Designing a helical minibinder against a bacterial ferroxidase

Target, a bacterial ferroxidase: MNAQTTVDSSATSTSTEALIAGLNDQLNREITTFLRYMLQAAQVKGAAWEPVRDLYLSEVVDEVGHAQYLANQIIALGGTPKLAPDLTPPPEGVGEMLRCDIDAEANDVAHYSHLAKMAGELCLSSLMMKMEEQAADEDEHRQTMQRLLGE

Starting binder: RDRRRRRRLRRRLRRRRRRGRGGRRDRRLDQLEEAFDKVIKFFRNLADQLSDGDGNDEEIEEVEDALDEVTKYRKRVLKLLEERDEDDDRRRR

Computed backbone of the complex, before any changes:
Amino acid sequence: MNAQTTVDSSATSTSTEALIAGLNDQLNREITTFLRYMLQAAQVKGAAWEPVRDLYLSEVVDEVGHAQYLANQIIALGGTPKLAPDLTPPPEGVGEMLRCDIDAEANDVAHYSHLAKMAGELCLSSLMMKMEEQAADEDEHRQTMQRLLGE
Amino acid sequence: RDRRRRRRLRRRLRRRRRRGRGGRRDRRLDQLEEAFDKVIKFFRNLADQLSDGDGNDEEIEEVEDALDEVTKYRKRVLKLLEERDEDDDRRRR
């Protein structure tokens, strides 16, 4: 029975080590995001932009929850969570903030969908379902930001 | 009532008012406090997890440094907002 397992890794990265690396990458995307959103909420001023500030602050809470789950899962899989956020300063204009964040949220949706596929290939059904759930959360963030940007 | 105006009770009442009927300042304070609480708890939990597991001293120190920085920032923002609340109360009298 050992010979039938040689093909599965040639097309898809499905090892536990690859999953842990992907989870760590997403963890640091989440940390990057909630730190950036806190800074952006402090930079956004004026009554006209209050809904955007409120959105950033509420999304910090969501992104922290995503990060905590990822750190817990990395540990449960035998990995070590890493702290390596991207601290590039946010842009100064609110429209530019939203445009960049829409792109980042879209990338997070794609990355979570990939993690769900990896978890499914390793028969980790709870992790797969949670990654799909967090992908949906990120897509809702993206859609809300598109509405606020002026779509 | 005889509890001498416990700070905990006053904070609960402020939170309920901010959730239900607060103005822009009250809502902003609530959201900001919740965001800081969540971020600080995240880094505290991460430091604990690394200490309980196989995290090395440098990784743990980086997390503790991040926690310290966020905590300092929170103190500065909360102090500024408390000063505004005190000024508002005096002016309404």

All structures and binding outcomes described here come from computational prediction, and none has been measured.

The first mutant is E82V, which the predictions treat as a non-event for binding. Position 82, in the binder's second helix, has no steady contact with the target as either glutamate or valine, so the lost charge probably matters little. The template, meaning the best design so far and the one each mutant is built on and compared with, remains the starting binder.

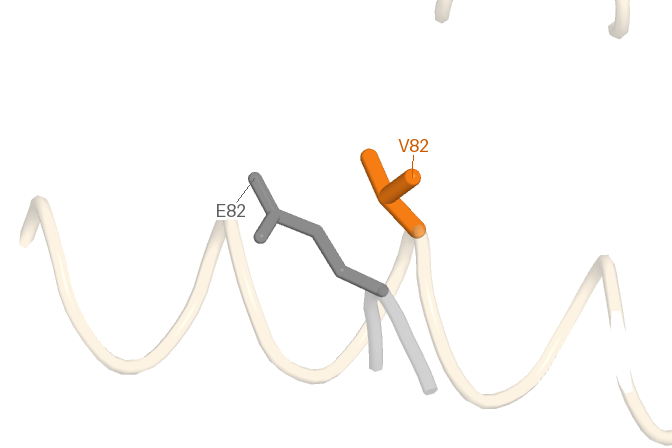
E82V, with the old binder overlaid on the new pose and no target residue near enough to draw; close-ups show old side chains in gray, new ones in orange and target residues in blue. Throughout, dashed lines are the polar contacts of just the one model drawn; the text counts only contacts that most of the models share.

With Y73N, predicted binding is essentially unaffected. The tyrosine, also in the second helix, only grazes target A42, and the smaller asparagine makes no lasting contact. The ring appears to contribute little in this pose, and the template stays as it is.

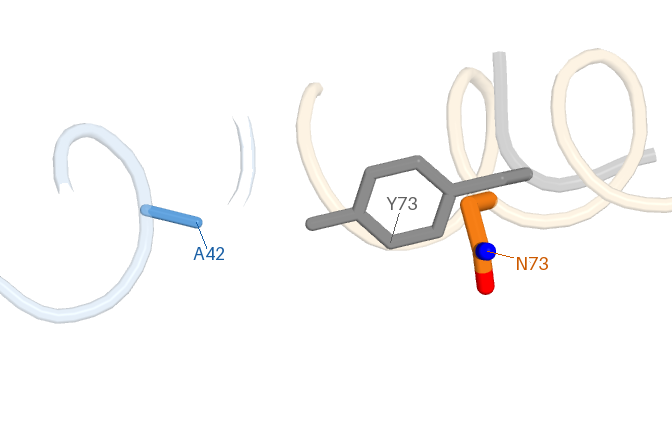
Y73N beside target A42.

Predicted binding after A35W+L50W+E59Q is sharply reduced, and no reliable complex emerges. In the template, binder A35 in the first helix rests against target V60, while binder L50 and E59 brush the target loop around T80. Tryptophan may be too large for a space occupied by alanine's methyl group, but any of the three mutations could be responsible. None is kept.

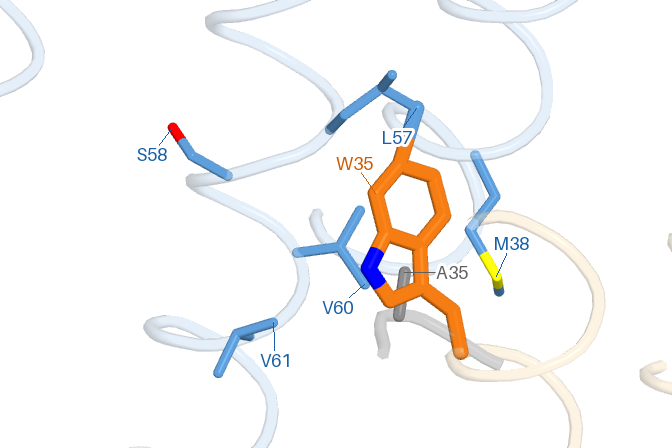
A35W with target M38, L57, S58, V60 and V61.

N45Q+Q49V+E62L in the binder is expected to lower affinity greatly, and the model cannot place this mutant with confidence. In the template, binder N45 hydrogen bonds to target Q68, and binder Q49 hydrogen bonds to target N72 while lying against I75. Binder E62 only skims target L83. Glutamine moves the amide at 45 one carbon farther out, and valine at 49 cannot form a side-chain hydrogen bond. Disturbing both polar contacts is a plausible cause, and the set is dropped.

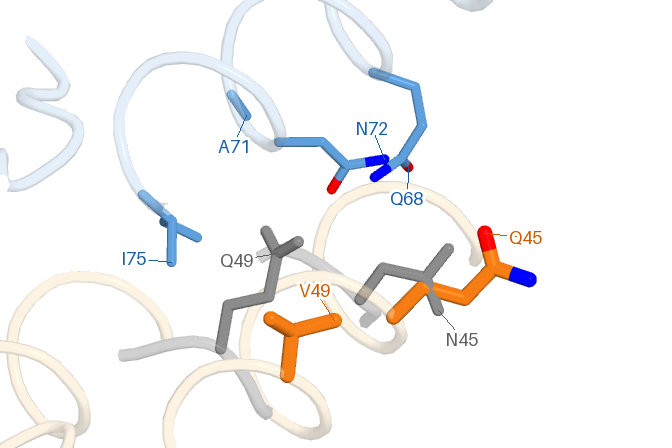
Q49V and N45Q with target Q68, A71, N72 and I75.

As modelled, R24E+F42H+V63L is a heavy loss for binding. Binder F42, in the first helix, normally sits in a largely nonpolar pocket formed by target L27, I31, F34, A67 and Q68. The smaller, more polar histidine reaches only target A71, and the binder shifts. Binder position 24 also loses its contact with target E50, which a glutamate would tend to repel, while leucine at 63 meets target L83 as valine did. The vacated pocket is the leading suspect, though the mutations are not separated. The template is unchanged.

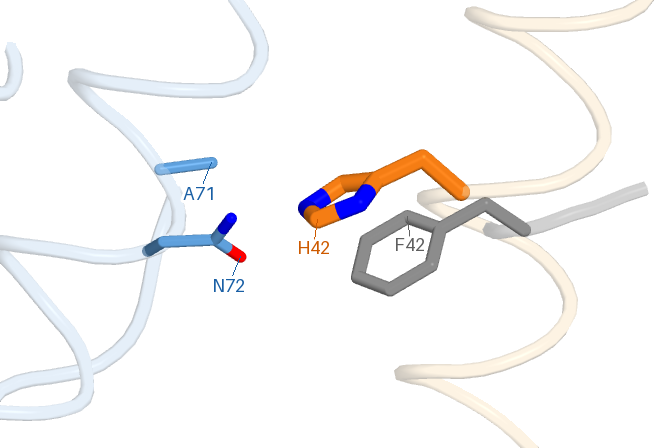
F42H with target A71 and N72, the old binder overlaid on the new pose.

For R27L+R28G+A35L, predicted binding suffers badly, with no dependable pose. The mutant removes the salt bridge from binder R27 to target D54 and the side chain of binder R28, which lay against target R53 despite their shared charge. Glycine also tends to weaken helices. Leucine at 35 again adds bulk opposite target V60, so crowding is possible but unproven. These mutations are discarded.

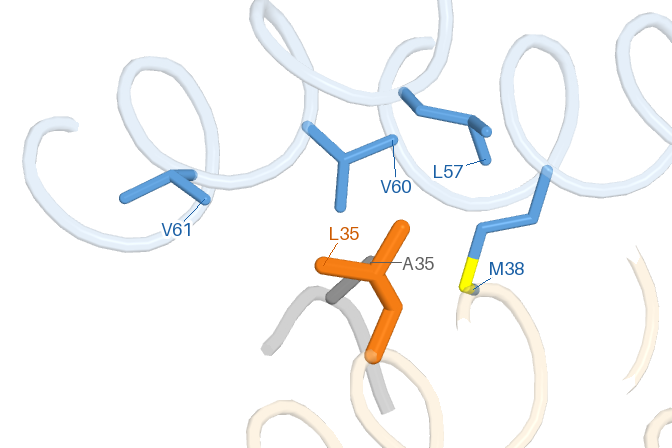
A35L with target M38, L57, V60 and V61.

Binding after E34A+F42M+L46F is predicted to fall steeply. Alanine at binder position 34 gives up the contact with target V61, and methionine at 42 retains only target Q68 from the original pocket. Phenylalanine at 46 keeps the leucine's contact with target P81 and adds A71. The binder moves, separating its A35 from target V60 and its K38 from V61. A flexible methionine may fill the pocket less well than a flat ring, although the larger residue at 46 could also drive the move. The template stands.

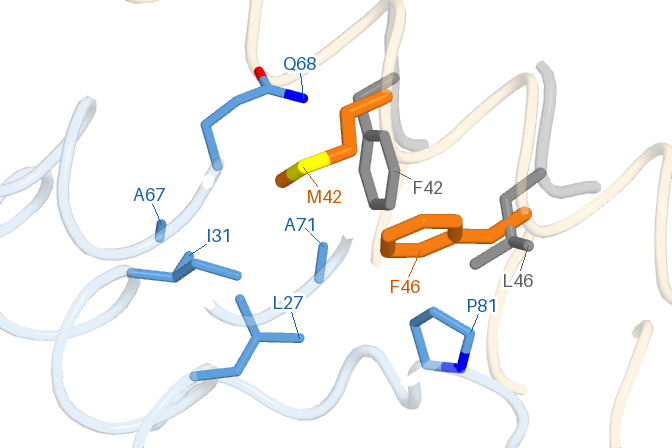
F42M and L46F with target L27, I31, A67, Q68, A71 and P81, the old binder overlaid on the new pose.

F42Y alone is expected to lower affinity. The tyrosine leaves the pocket, lies against target A71, and hydrogen bonds to N72 and to the backbone of both residues. The pose shifts, and binder Q31 and E34 lose target L57 and V61. The only chemical difference is a hydroxyl, which presumably fits poorly among nonpolar side chains, and its new hydrogen bonds do not seem to repay the lost packing. F42 stays.

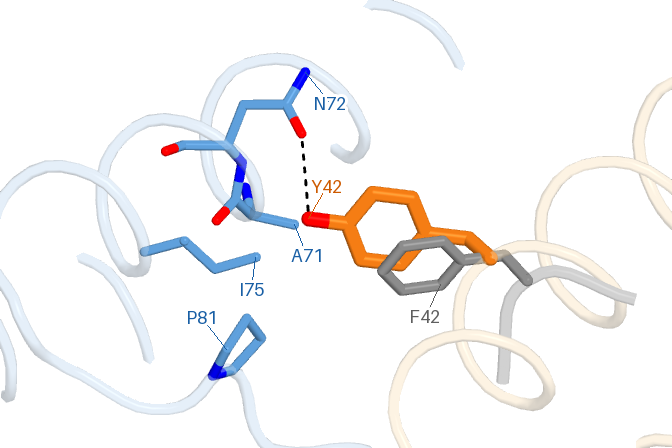
F42Y with target A71, N72, I75 and P81, the old binder overlaid on the new pose.

By prediction, L32M+F42Y+Y73V makes little difference to binding. The tyrosine at 42 is again outside the pocket in a shifted pose, now against target A71 and P81. Methionine at binder position 32 packs against target M38 and V60, where the template's leucine only grazed L57. Valine at 73 trades a faint touch on target A42 for contacts with L35 and L39. Together these two mutations appear to offset the cost of F42Y, perhaps through added nonpolar contact. With no net gain, the template is retained.

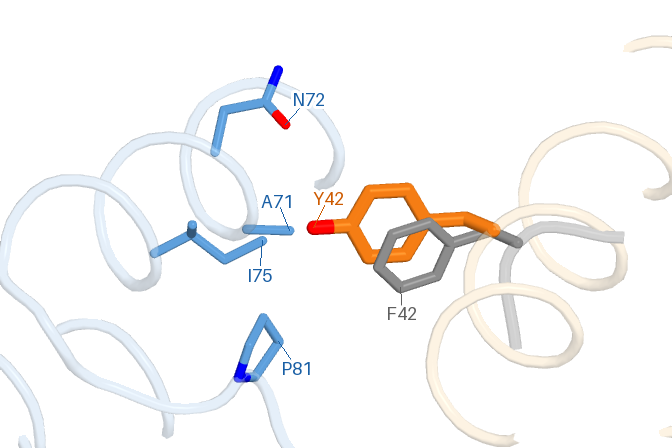
F42Y in the triple mutant, with target A71, N72, I75 and P81 and the old binder overlaid on the new pose.

In the case of R24K+Q31H+V39P, computed binding holds about level. Lysine at 24 loses the contact with target E50, and histidine at 31 loses those with target D54 and L57. Proline at 39 keeps the valine's partners, target F34 and M38, and adds V60 and V64. Proline usually strains a helix, so its extra packing may be balancing several costs. The mutations are not adopted.

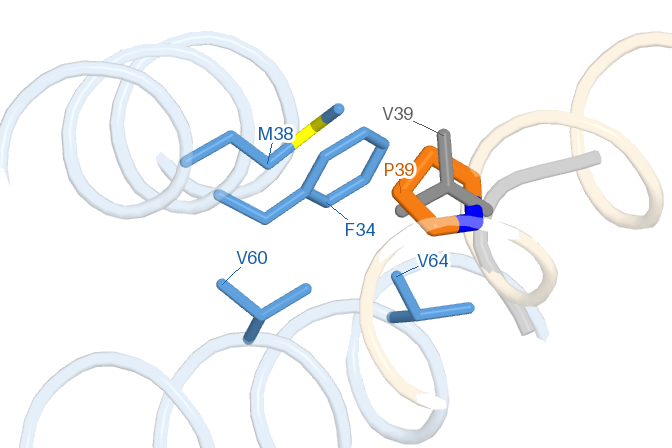
V39P with target F34, M38, V60 and V64.

Predicted binding after R24L+K38L+R44L is improved. Leucine at binder position 38 covers target V61 and V64, as the lysine did, but offers these valines a branched, uncharged surface. Leucine at 24 keeps only a faint contact with target E50, and position 44 has no steady contact before or after. Nearby, binder A35 gains target M38 and binder F42 gains V64, while binder E34 loses V61. A better nonpolar match at 38 is a reasonable explanation, but the credit belongs to the set. This mutant becomes the template.

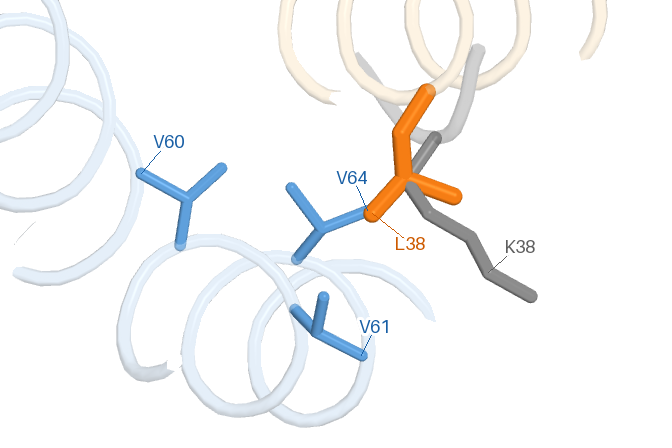
K38L with target V60, V61 and V64.

V70A in the new template is expected to lower affinity substantially. The valine, in the second helix, has only a marginal contact with target L35, and alanine has none. That alone hardly explains the result. Farther away, binder R27 loses its salt bridge to target D54, binder F42 loses V64, and binder N45 loses its hydrogen bond to Q68, though the second helix picks up target T80 and L87. V70 may help hold the binder's helices in position, and it is kept.

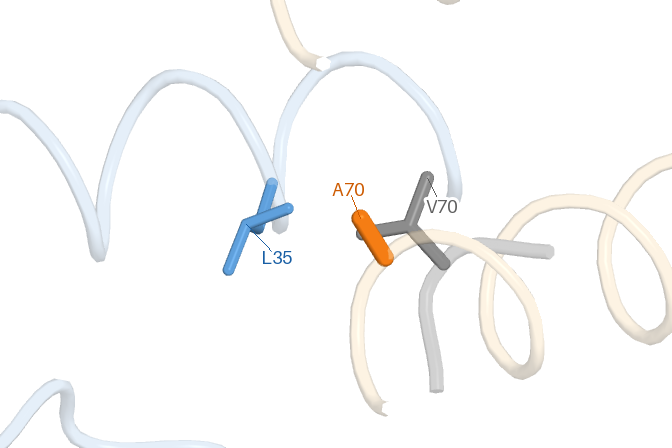
V70A beside target L35.

The model counts R27I+L50I+E62Y as a large loss for binding. Isoleucine at 27 makes no steady contact, whereas the arginine formed salt bridges with target E50 and D54. Isoleucine at 50 still just reaches target P81 but no longer T80. Tyrosine at 62 goes from the glutamate's light touch on target L83 to packing against K82 and L83, with a hydrogen bond to the L83 backbone. Meanwhile binder F43 loses target F34, and binder E59 loses its salt bridge to K82. The lost charge pairs and packing may outweigh what the tyrosine adds. The template does not change.

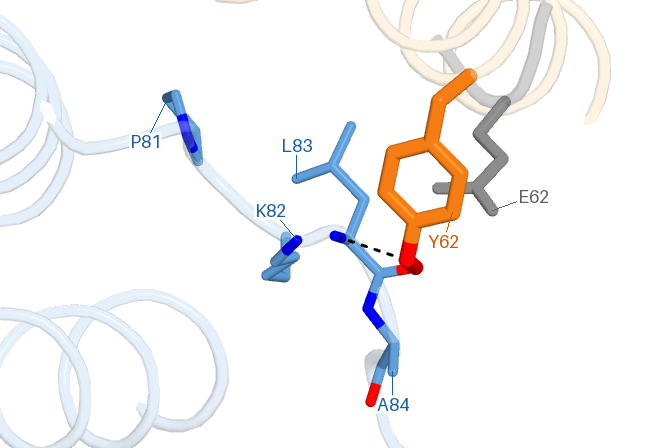
E62Y with target P81, K82, L83 and A84.

With F42R, modelled binding suffers severely, and no credible pose is found. The template's phenylalanine is surrounded by target I31, F34, V64, A67 and Q68. None offers an acidic partner for arginine, so burying its charge there would probably be costly. F42 is retained.

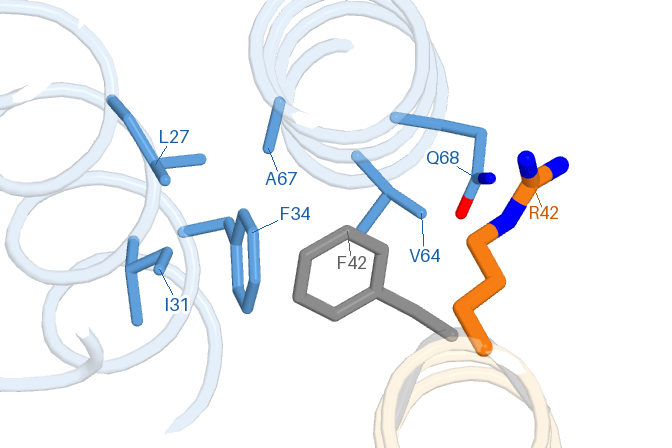
F42R with target L27, I31, F34, V64, A67 and Q68.

Binding after V77G is predicted to improve. The valine, in the second helix, packs against target A42, while glycine only grazes L39 and A42. New contacts appear elsewhere: the backbone of binder R28 hydrogen bonds to target R53, binder E62 hydrogen bonds to the backbone of target L83, and binder E69 meets target L87. The local contacts do not explain the gain, but removing the side chain may let the helix settle more favorably. V77G joins the template.

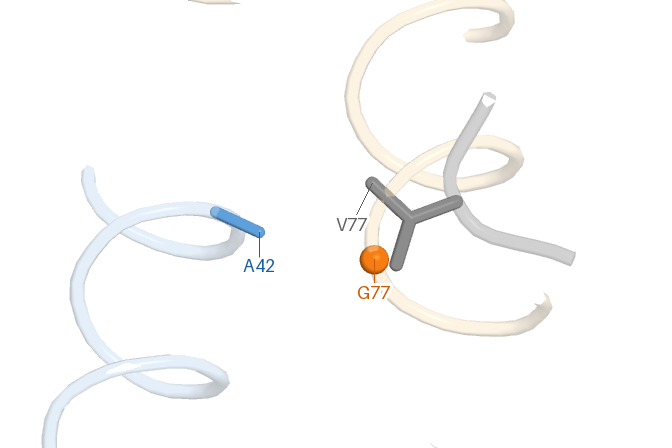
V77G beside target A42.

N56F in the binder is expected to lower affinity. This position is in the loop between the binder's helices, where phenylalanine turns a slight contact with target T80 into full packing. Binder L80 also gains target Q43, but the backbone hydrogen bond from binder R28 to target R53 disappears. Asparagine suits turns, so the substitution may disturb the loop by more than the added contact is worth. It is not carried forward.

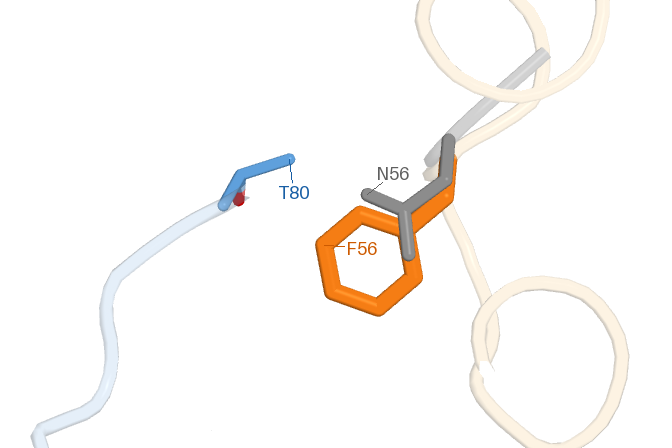
N56F beside target T80.

The best design overall carries R24L+K38L+R44L+V77G. It is predicted to bind better than the starting binder, with a confidently modelled interface.

Its sequence: RDRRRRRRLRRRLRRRRRRGRGGLRDRRLDQLEEAFDLVIKFFLNLADQLSDGDGNDEEIEEVEDALDEVTKYRKRGLKLLEERDEDDDRRRR

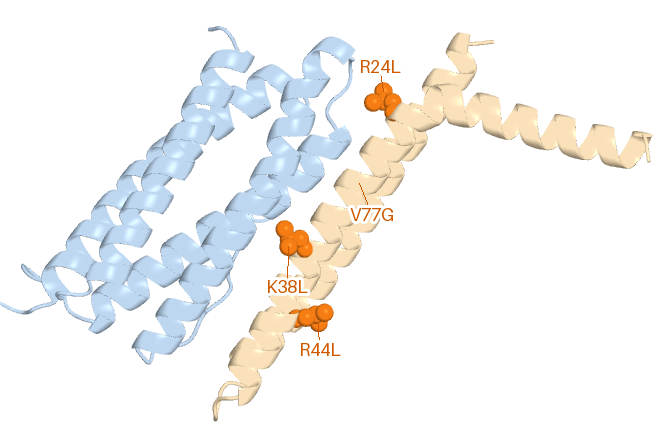
The whole final complex, with the target in pale blue, the binder in pale orange and side chains that differ from the start as orange spheres.

For this target, the predictions favor a nonpolar face along the binder's first helix, centered on a phenylalanine at 42 that packs against target I31, F34, V64, A67 and Q68. Around it, binder A35, F36 and V39 cover target M38, binder L38 covers V61 and V64, and binder F43 and L46 extend the surface to I31, F34, P81 and L83. A small residue at 35 looks safest, although larger ones appear only in combinations.

Polar side chains suit the edges. In the best model, binder Q49 hydrogen bonds to target Q68 and N72, binder Q31 hydrogen bonds to R53, and binder R28 and E59 form salt bridges with E50 and K82. The second helix adds packing from V63, E69 and Y73 to target L83, L87, L35 and L39. Along that helix, the predictions favor valine over alanine at 70 and glycine over valine at 77.

They disfavor tyrosine or arginine at 42 as single mutations, and phenylalanine at loop position 56. With less certainty, they also argue against histidine or methionine at 42, altering N45 and Q49 together, and nonpolar replacements for R27, even though its salt bridges are absent from the best model. A new contact helps little in these predictions if it comes at the expense of the existing interface.